Scientist: What surface does this minibinder cover?

Colleague: A patch of strands and loops on 5-hydroxyisourate hydrolase, drawn largely from the two ends of its chain.

Scientist: The target sequence is: MTLSTHVLDTMHGAPATGVKIRLLHGNLPLFEGATDDDGRCPGLKELVLHNGVYRLEFQVAAYFRHRGVDLPDPPFLDVVSIDFGISGDGHYHVPLLVSPFAYSTYRGS

The starting binder is: SPREEFVELFEEVAKDFPTRREAARNMARALKLALKDVSPDDNPEISAANKALISEYDEIVANQ

Co-folded model of the target and the binder:
């Protein structure tokens, strides 16, 4: 199975560029990288994943601060974590639509 | 009603934006980008939900 993500900045209505991402299987980091100018992380698609439970971690507060947004200390959202399961064939798309105060995800294509 | 619930939730979100039009515009832009990765054949309910939200946000932009 393969995995992709897409980080969309709902505060600015644009792709979220330079968001640091980790993928874990249990406690084992499998991938570290950052989103590109389109808010995607192509290196993540290079992984071949088996059935199991995974976590995507997104460094959201660092992104918004780098963008010049003044956030509280501590920020309401800091590292956003999405735990998800891979239990079938094909591709999994796990997007993040995010502002400093809210986020959403769903299974895309 | 679902429309009244949408309006109440949107008003709370919009407090973090300079204007209501800017909030709706930016939400719609982000959702439109995300919709590129939602197949209506594979995820019909998510596709319909995202399209409905985009329509609501675009209407707010047009009426401001």
């Amino acid at each position: 199975m393969t995995l992709s993500t897409h980080v969309l900045d709902t505060m600015h209505g644009a792709p979220a560029t330079g968001v640091k991402i980790r993928l874990l299987h249990g406690n084992l980091p499998l991938f570290e990288g950052a989103t590109d100018d389109d808010g995607r992380c192509p290196g993540l698609k290079e992984l071949v994943l088996h059935n199991g439970v995974y976590r995507l971690e997104f460094q959201v507060a660092a992104y918004f601060r780098h963008r010049g947004v003044d956030l509280p200390d501590p920020p309401f959202l800091d590292v956003v974590s999405i735990d998800f399961g891979i239990s079938g064939d094909g591709h999994y798309h796990v997007p993040l639509l995010v502002s400093p105060f809210a986020y959403s995800t769903y299974r895309g294509s | 009603s679902p429309r009244e619930e949408f309006v109440e939730l949107f008003e709370e979100v919009a407090k973090d934006f300079p204007t209501r039009r800017e909030a709706a515009r930016n939400m719609a832009r982000a959702l439109k980008l995300a919709l590129k990765d939602v197949s209506p054949d594979d995820n019909p309910e998510i596709s319909a939900a995202n399209k409905a939200l985009i329509s609501e946000y675009d209407e707010i932009v047009a009426n401001q």

How do they meet?

Colleague: Binder helix 2 crosses target Leu8, Thr10 and Leu97, helix 1 reaches target Phe101, and helix 3 and its preceding loop meet the target's tail. All structures and binding outcomes here are computer predictions, not measurements.

Scientist: Take the binder mutations Ala34→Met and Ile46→Val. Ala34 rests against target Leu8 and Leu97, and Ile46 against target Tyr106. Which binds more strongly, this candidate or its parent, the best design so far?

Colleague: The parent, by a wide predicted margin. The candidate has no reliable placement, so reasons are inferences: methionine may crowd the leucines, while the shorter valine may cover less of Tyr106.

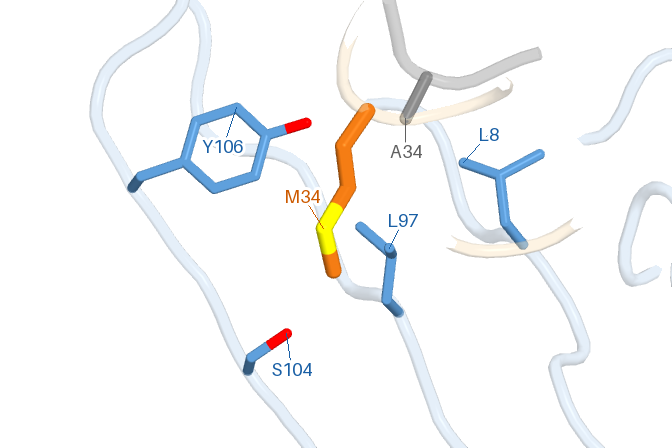
Ala34→Met overlaid on the parent's pose near target Leu8 and Leu97, with the old side chain gray, the new orange and target residues blue. In every panel, a dashed line is a polar contact in that particular model; the text counts only contacts that most of the models share.

Scientist: Binder Asp16 touches target Phe101, and Ala30 touches target Thr10. What should Asp16→Val with Ala30→Met do?

Colleague: It is expected to diminish binding greatly. No clear bound arrangement emerges; perhaps methionine cannot fit where helix 2 approaches Thr10.

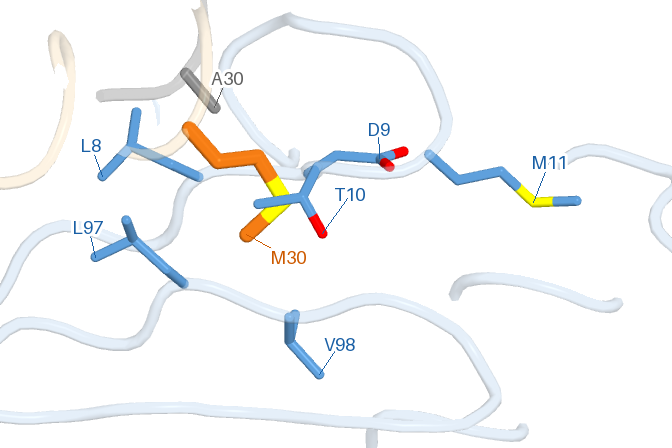
Ala30→Met overlaid on the parent's pose near target Leu8, Thr10 and Leu97.

Scientist: Binder Asn26 hydrogen-bonds to the target's Met11 backbone and lies against Met11, His12 and Gly13. Would Asn26→Leu with Asp16→His strengthen the grip?

Colleague: No, the predicted grip is far weaker, with no dependable contacts. Leucine's side chain cannot make that hydrogen bond, which may contribute.

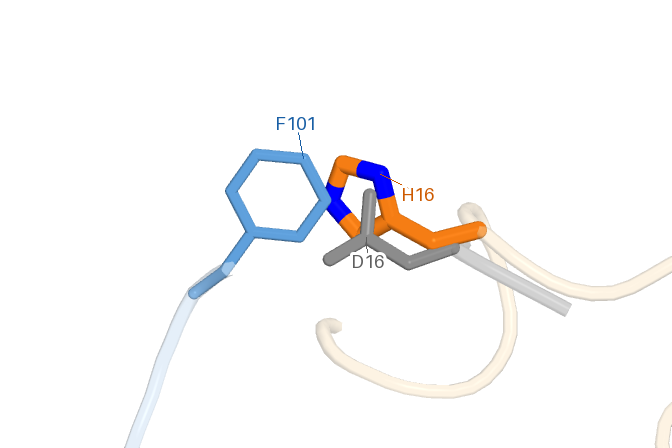
Asp16→His overlaid on the parent's pose beside target Phe101.

Scientist: How does Asn26→Asp with Ala34→Ile rank, changing the contacts with that target loop and the two leucines?

Colleague: The parent appears much stronger, and the candidate's position is uncertain. Aspartate keeps asparagine's shape but lacks its hydrogen-bond donor, and branched isoleucine may be too bulky.

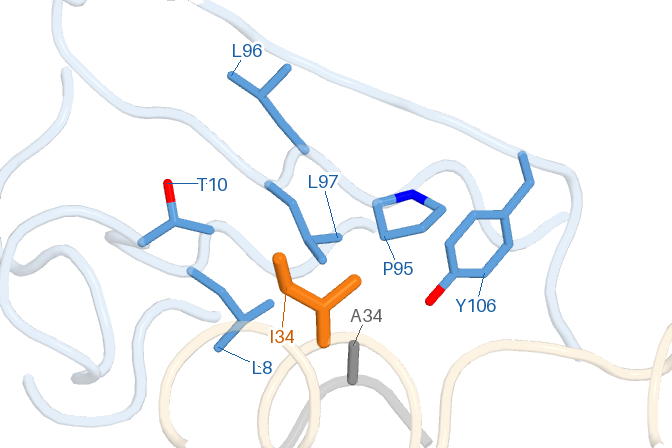
Ala34→Ile overlaid on the parent's pose near target Leu8 and Leu97.

Scientist: At those same positions, what is expected of Asn26→His with Ala34→Leu?

Colleague: Much weaker predicted binding, with no settled placement. Both side chains grow, possibly holding helix 2 off the surface.

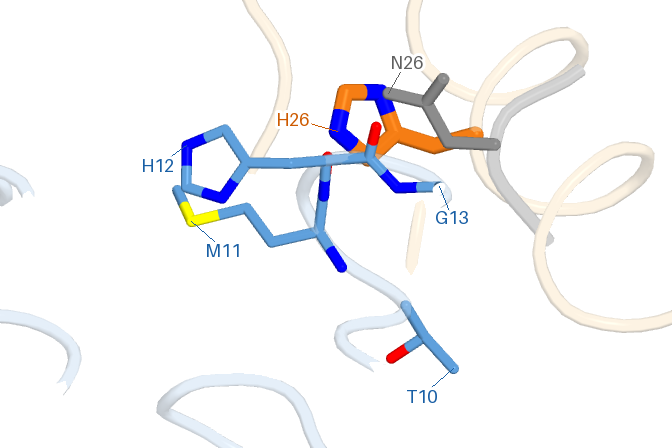
Asn26→His overlaid on the parent's pose beside target Met11, His12 and Gly13.

Scientist: Binder Asn43 hydrogen-bonds to target Ser109. Would Asn43→His, with Asp16→Ser beside target Phe101, tighten binding?

Colleague: No, modelled binding falls sharply. The new contacts are unresolved, but histidine may not reproduce asparagine's bonding geometry.

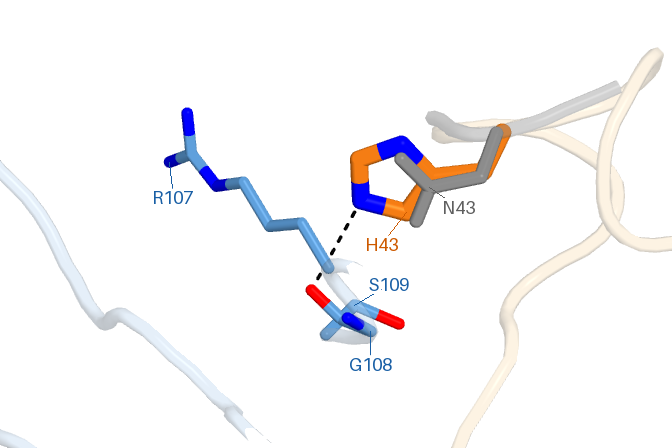
Asn43→His beside target Arg107, Gly108 and Ser109.

Scientist: Binder Asp37 forms a salt bridge with target Arg40, hydrogen-bonds to His6, touches His93 and pairs backbones with Ser109. Binder Asp42 only grazes Ser109. How does Asp37→Thr with Asp42→Gln compare?

Colleague: The parent is predicted to bind more strongly. The candidate cannot be placed reliably, but neutral threonine would give up the salt bridge, a likely cost.

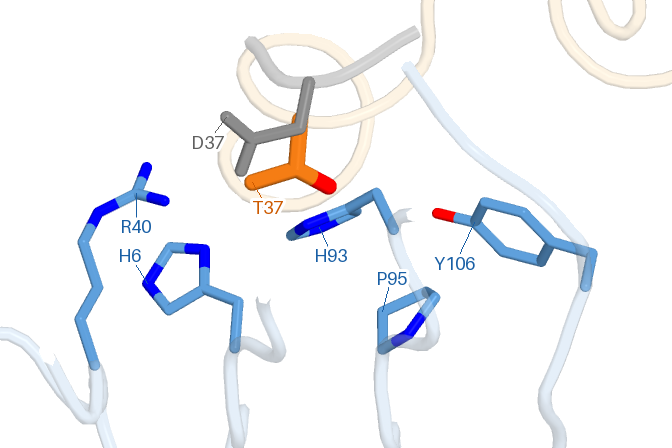
Asp37→Thr overlaid on the parent's pose near target His6, Arg40 and His93.

Scientist: What about Asp37→Tyr at that site, with Asn50→Glu, replacing a hydrogen-bond partner of target Tyr106?

Colleague: Expect a large loss of binding. With no trustworthy structure, I can only suggest that tyrosine crowds the polar site, or that glutamate's charge is unwelcome beside Tyr106.

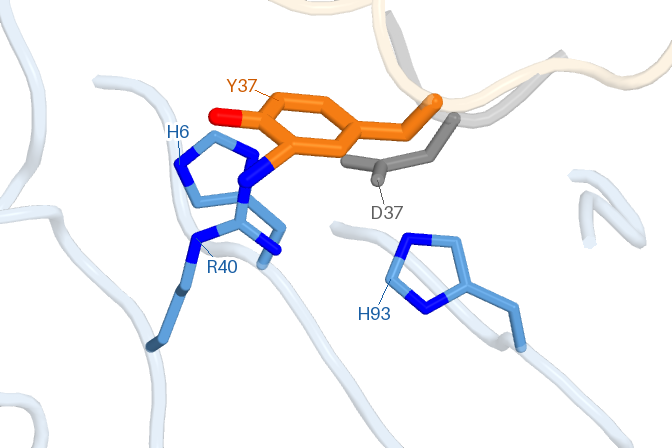
Asp37→Tyr near target His6, Arg40 and His93.

Scientist: Binder Val38 leans on target Tyr106. Would Val38→Trp with Asp37→His improve the hold?

Colleague: No, the computed hold is far weaker and its geometry unclear. Every replacement of Asp37 removes the negative charge facing Arg40, though tryptophan's bulk could also matter here.

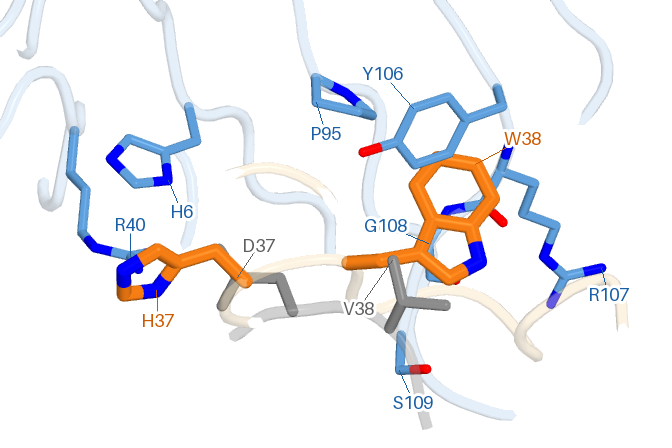
Asp37→His and Val38→Trp overlaid on the parent's pose near target His6, Arg40 and Tyr106.

Scientist: Binder Leu31 touches target Leu97, and Ser39 bonds through its backbone to target Ser109. Where does Leu31→Asp with Ser39→Ala rank?

Colleague: Far below the parent in predicted binding, without a convincing pose. Alanine could keep a backbone bond, so I suspect the charge placed beside nonpolar Leu97.

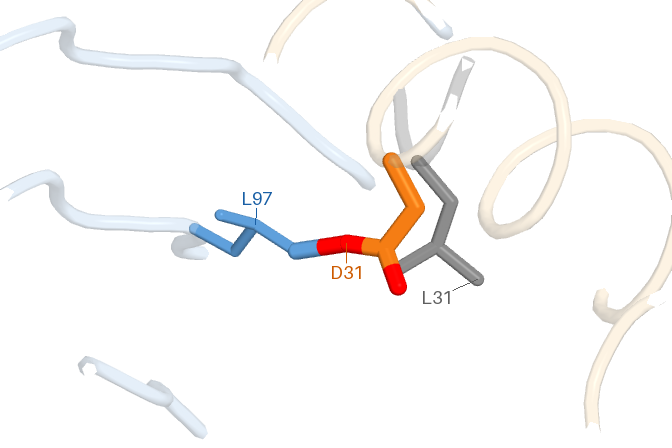
Leu31→Asp beside target Leu97.

Scientist: Binder Leu33 nestles against target Leu8, Ala14 and Pro15. What should follow from Leu33→His, with Asn43→Thr at the Ser109 contact?

Colleague: Binding is expected to drop steeply. The contacts are uncertain, but polar histidine may suit that greasy patch poorly, and threonine may not reach Ser109.

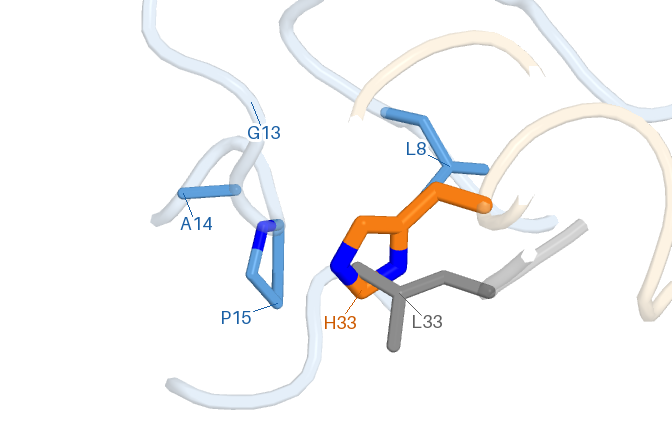
Leu33→His overlaid on the parent's pose near target Leu8, Ala14 and Pro15.

Scientist: Would Asp16→Tyr, beside target Phe101, with Asn26→Leu, at target Met11, strengthen binding?

Colleague: No, predicted binding is much weaker, so the starting design remains the parent. Placement is again doubtful. All the Asn26 replacements lose its amide, a plausible shared cause, although none comes alone.

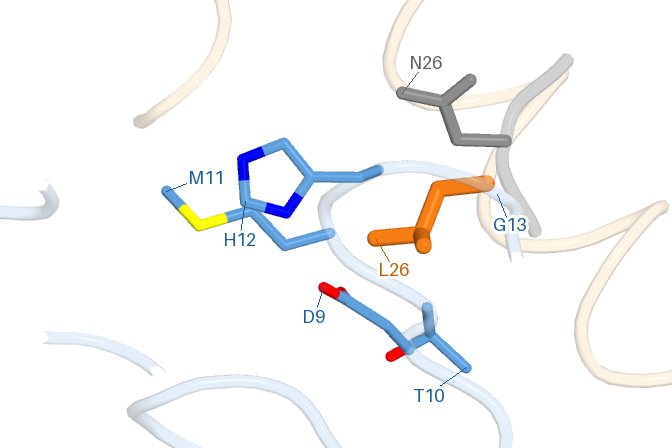
Asn26→Leu overlaid on the parent's pose beside target Met11, His12 and Gly13.

Scientist: Binder Phe17 rests on target Met11, and Asn50 bonds to target Tyr106. Which is stronger, the parent or Phe17→Tyr with Asn50→Met?

Colleague: The candidate is predicted to be far stronger and becomes the parent. Tyr17 keeps the packing and adds a hydrogen bond to Met11's backbone, while Met50 lies against Tyr106 instead of bonding to it. Binder Phe6 gains contact with target Leu97, Ser104 and Tyr106, while binder Ala34 and Val38 lose their packing. The added hydroxyl, the nonpolar cover on Tyr106, or both may be responsible.

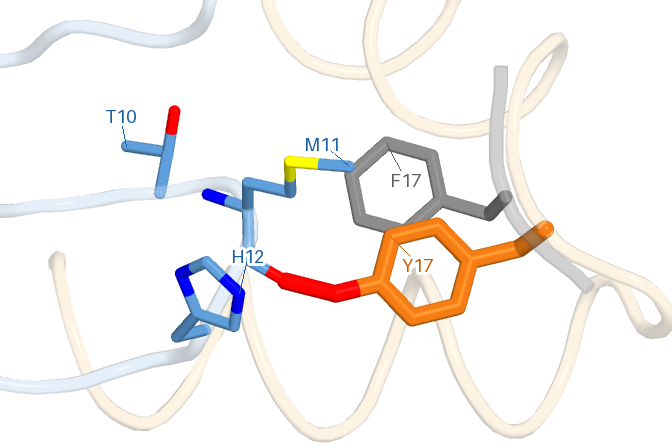
Phe17→Tyr beside target Thr10, Met11 and His12.

Scientist: Binder Met27 sits against target Thr10, and Leu31 now just brushes target Leu97. What is expected from Met27→Thr with Leu31→Met?

Colleague: Essentially no change in predicted binding, so the parent stays. Thr27 only skims Thr10, and Met31 finds no lasting partner, suggesting that those contacts contribute little here.

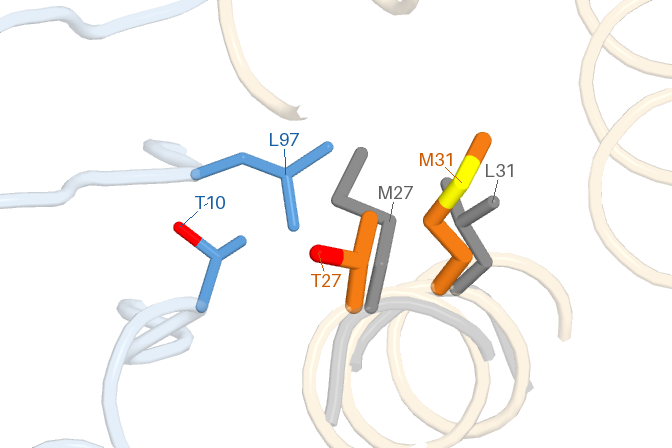
Met27→Thr and Leu31→Met near target Thr10 and Leu97.

Scientist: Binder Phe6 covers target Leu97, Ser104 and Tyr106, while Asp16 now grazes target Met11 and Phe101. Would Phe6→Met with Asp16→Val strengthen the grip?

Colleague: Yes, the predicted grip improves, and both mutations carry forward. Met6 retains only Tyr106, and Val16 settles against Phe101. Binder Glu12 and Tyr17 lose packing with target Ala102 and Met11, respectively. Valine plausibly suits an aromatic neighbor better than a charge does, though neither mutation is isolated. This also casts suspicion on Ala30→Met in the earlier pairing with Asp16→Val.

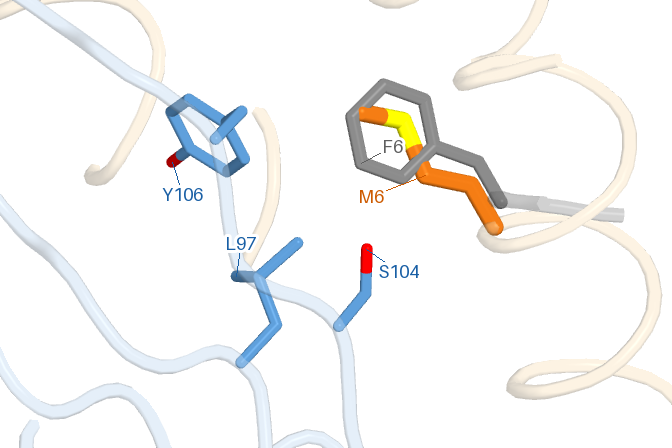
Phe6→Met near target Leu97, Ser104 and Tyr106.

Scientist: Binder Val13 touches target Met11 and, like Val16, Phe101. How does Val13→Ile with Val16→Asn rank?

Colleague: The parent is modelled as stronger. Ile13 meets target Thr10, Met11 and Ser99 but leaves Phe101; Asn16 still touches that ring, and binder Tyr17 regains packing on Met11. Poorer nonpolar cover of Phe101 may outweigh the gains.

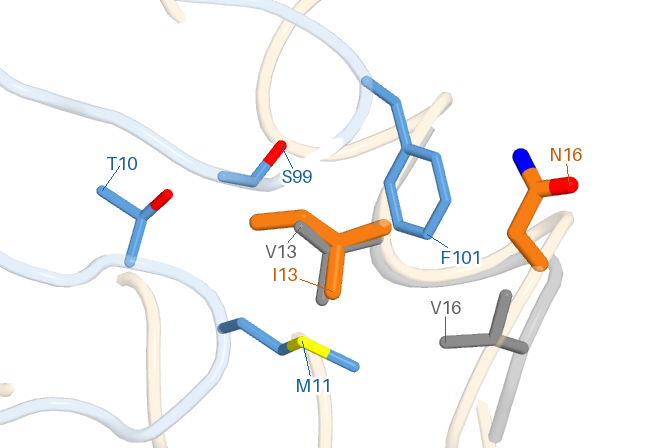
Val13→Ile and Val16→Asn near target Thr10, Met11, Ser99 and Phe101.

Scientist: Binder Leu9 fits against target Thr10, Leu97 and Ala102. What should Leu9→Phe with Val13→Ile do?

Colleague: It is expected to reduce binding greatly. Phe9 keeps only Thr10, Ile13 hardly reaches that residue, and binder Glu5 loses its hydrogen bond to target Ser104. The larger side chains may displace helix 1.

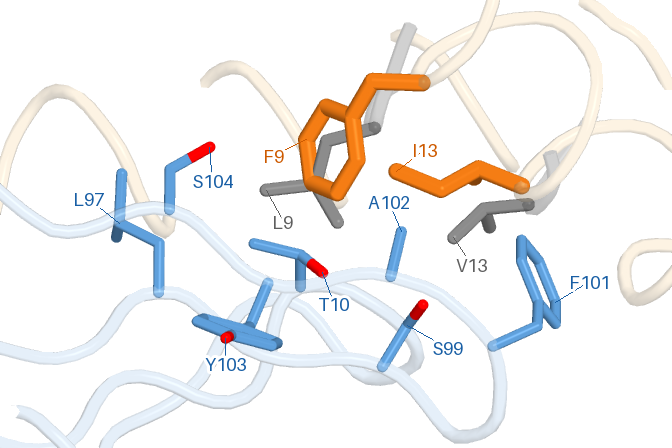
Leu9→Phe and Val13→Ile near target Thr10, Leu97, Phe101 and Ala102.

Scientist: Binder Asn43 now bonds to target Ser109 and the Arg107 backbone. Would Asn43→Asp, with Met27→Ile at the Thr10 contact, tighten the hold?

Colleague: No, the predicted hold is far weaker. Asp43 loses both bonds, merely brushing target Arg107 and Gly108, and Ile27 scarcely meets Thr10. Target Met11 gains packing from binder Tyr17 but loses it from Val13. Since a faint Thr10 contact is tolerated with Thr27, the missing amide at 43 seems the likelier cause.

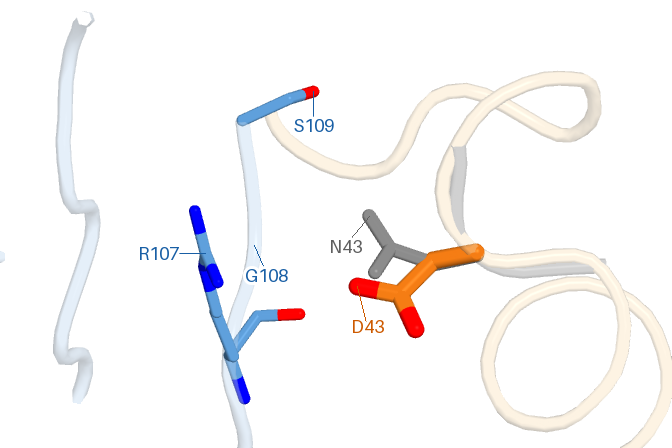
Asn43→Asp beside target Arg107, Gly108 and Ser109.

Scientist: Which design ranks highest overall?

Colleague: The one carrying Phe6→Met, Asp16→Val, Phe17→Tyr and Asn50→Met. Its interface is confidently modelled, and its predicted binding is far better than the start's.

Its sequence is: SPREEMVELFEEVAKVYPTRREAARNMARALKLALKDVSPDDNPEISAAMKALISEYDEIVANQ

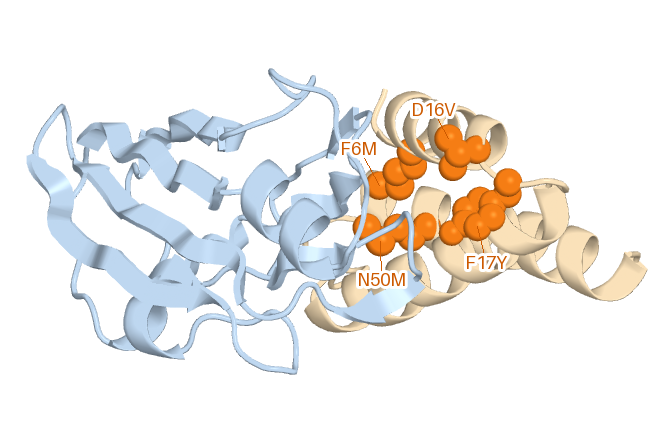
The final complex, with the target pale blue, the binder pale orange and side chains that differ from the start as orange spheres.

Scientist: What does this target want from a binder?

Colleague: The predictions favor precise polar partners: binder Tyr17 and Asn26 for the target's Met11 backbone, Asp37 for His6 and Arg40, and Asn43 for the tail. They also favor nonpolar cover: binder Leu9 on target Leu97, Val13 and Val16 on Phe101, Leu33 on Leu8 and Pro15, and Met6, Ile46 and Met50 on Tyr106.

Because the mutations come in pairs, individual preferences remain inferences. Still, the predictions favor keeping alanine at binder positions 30 and 34, and avoiding extra bulk at 9 and 13, negative charge at 31, polarity at 33, and loss of the acid at 37 or the amides at 26 and 43.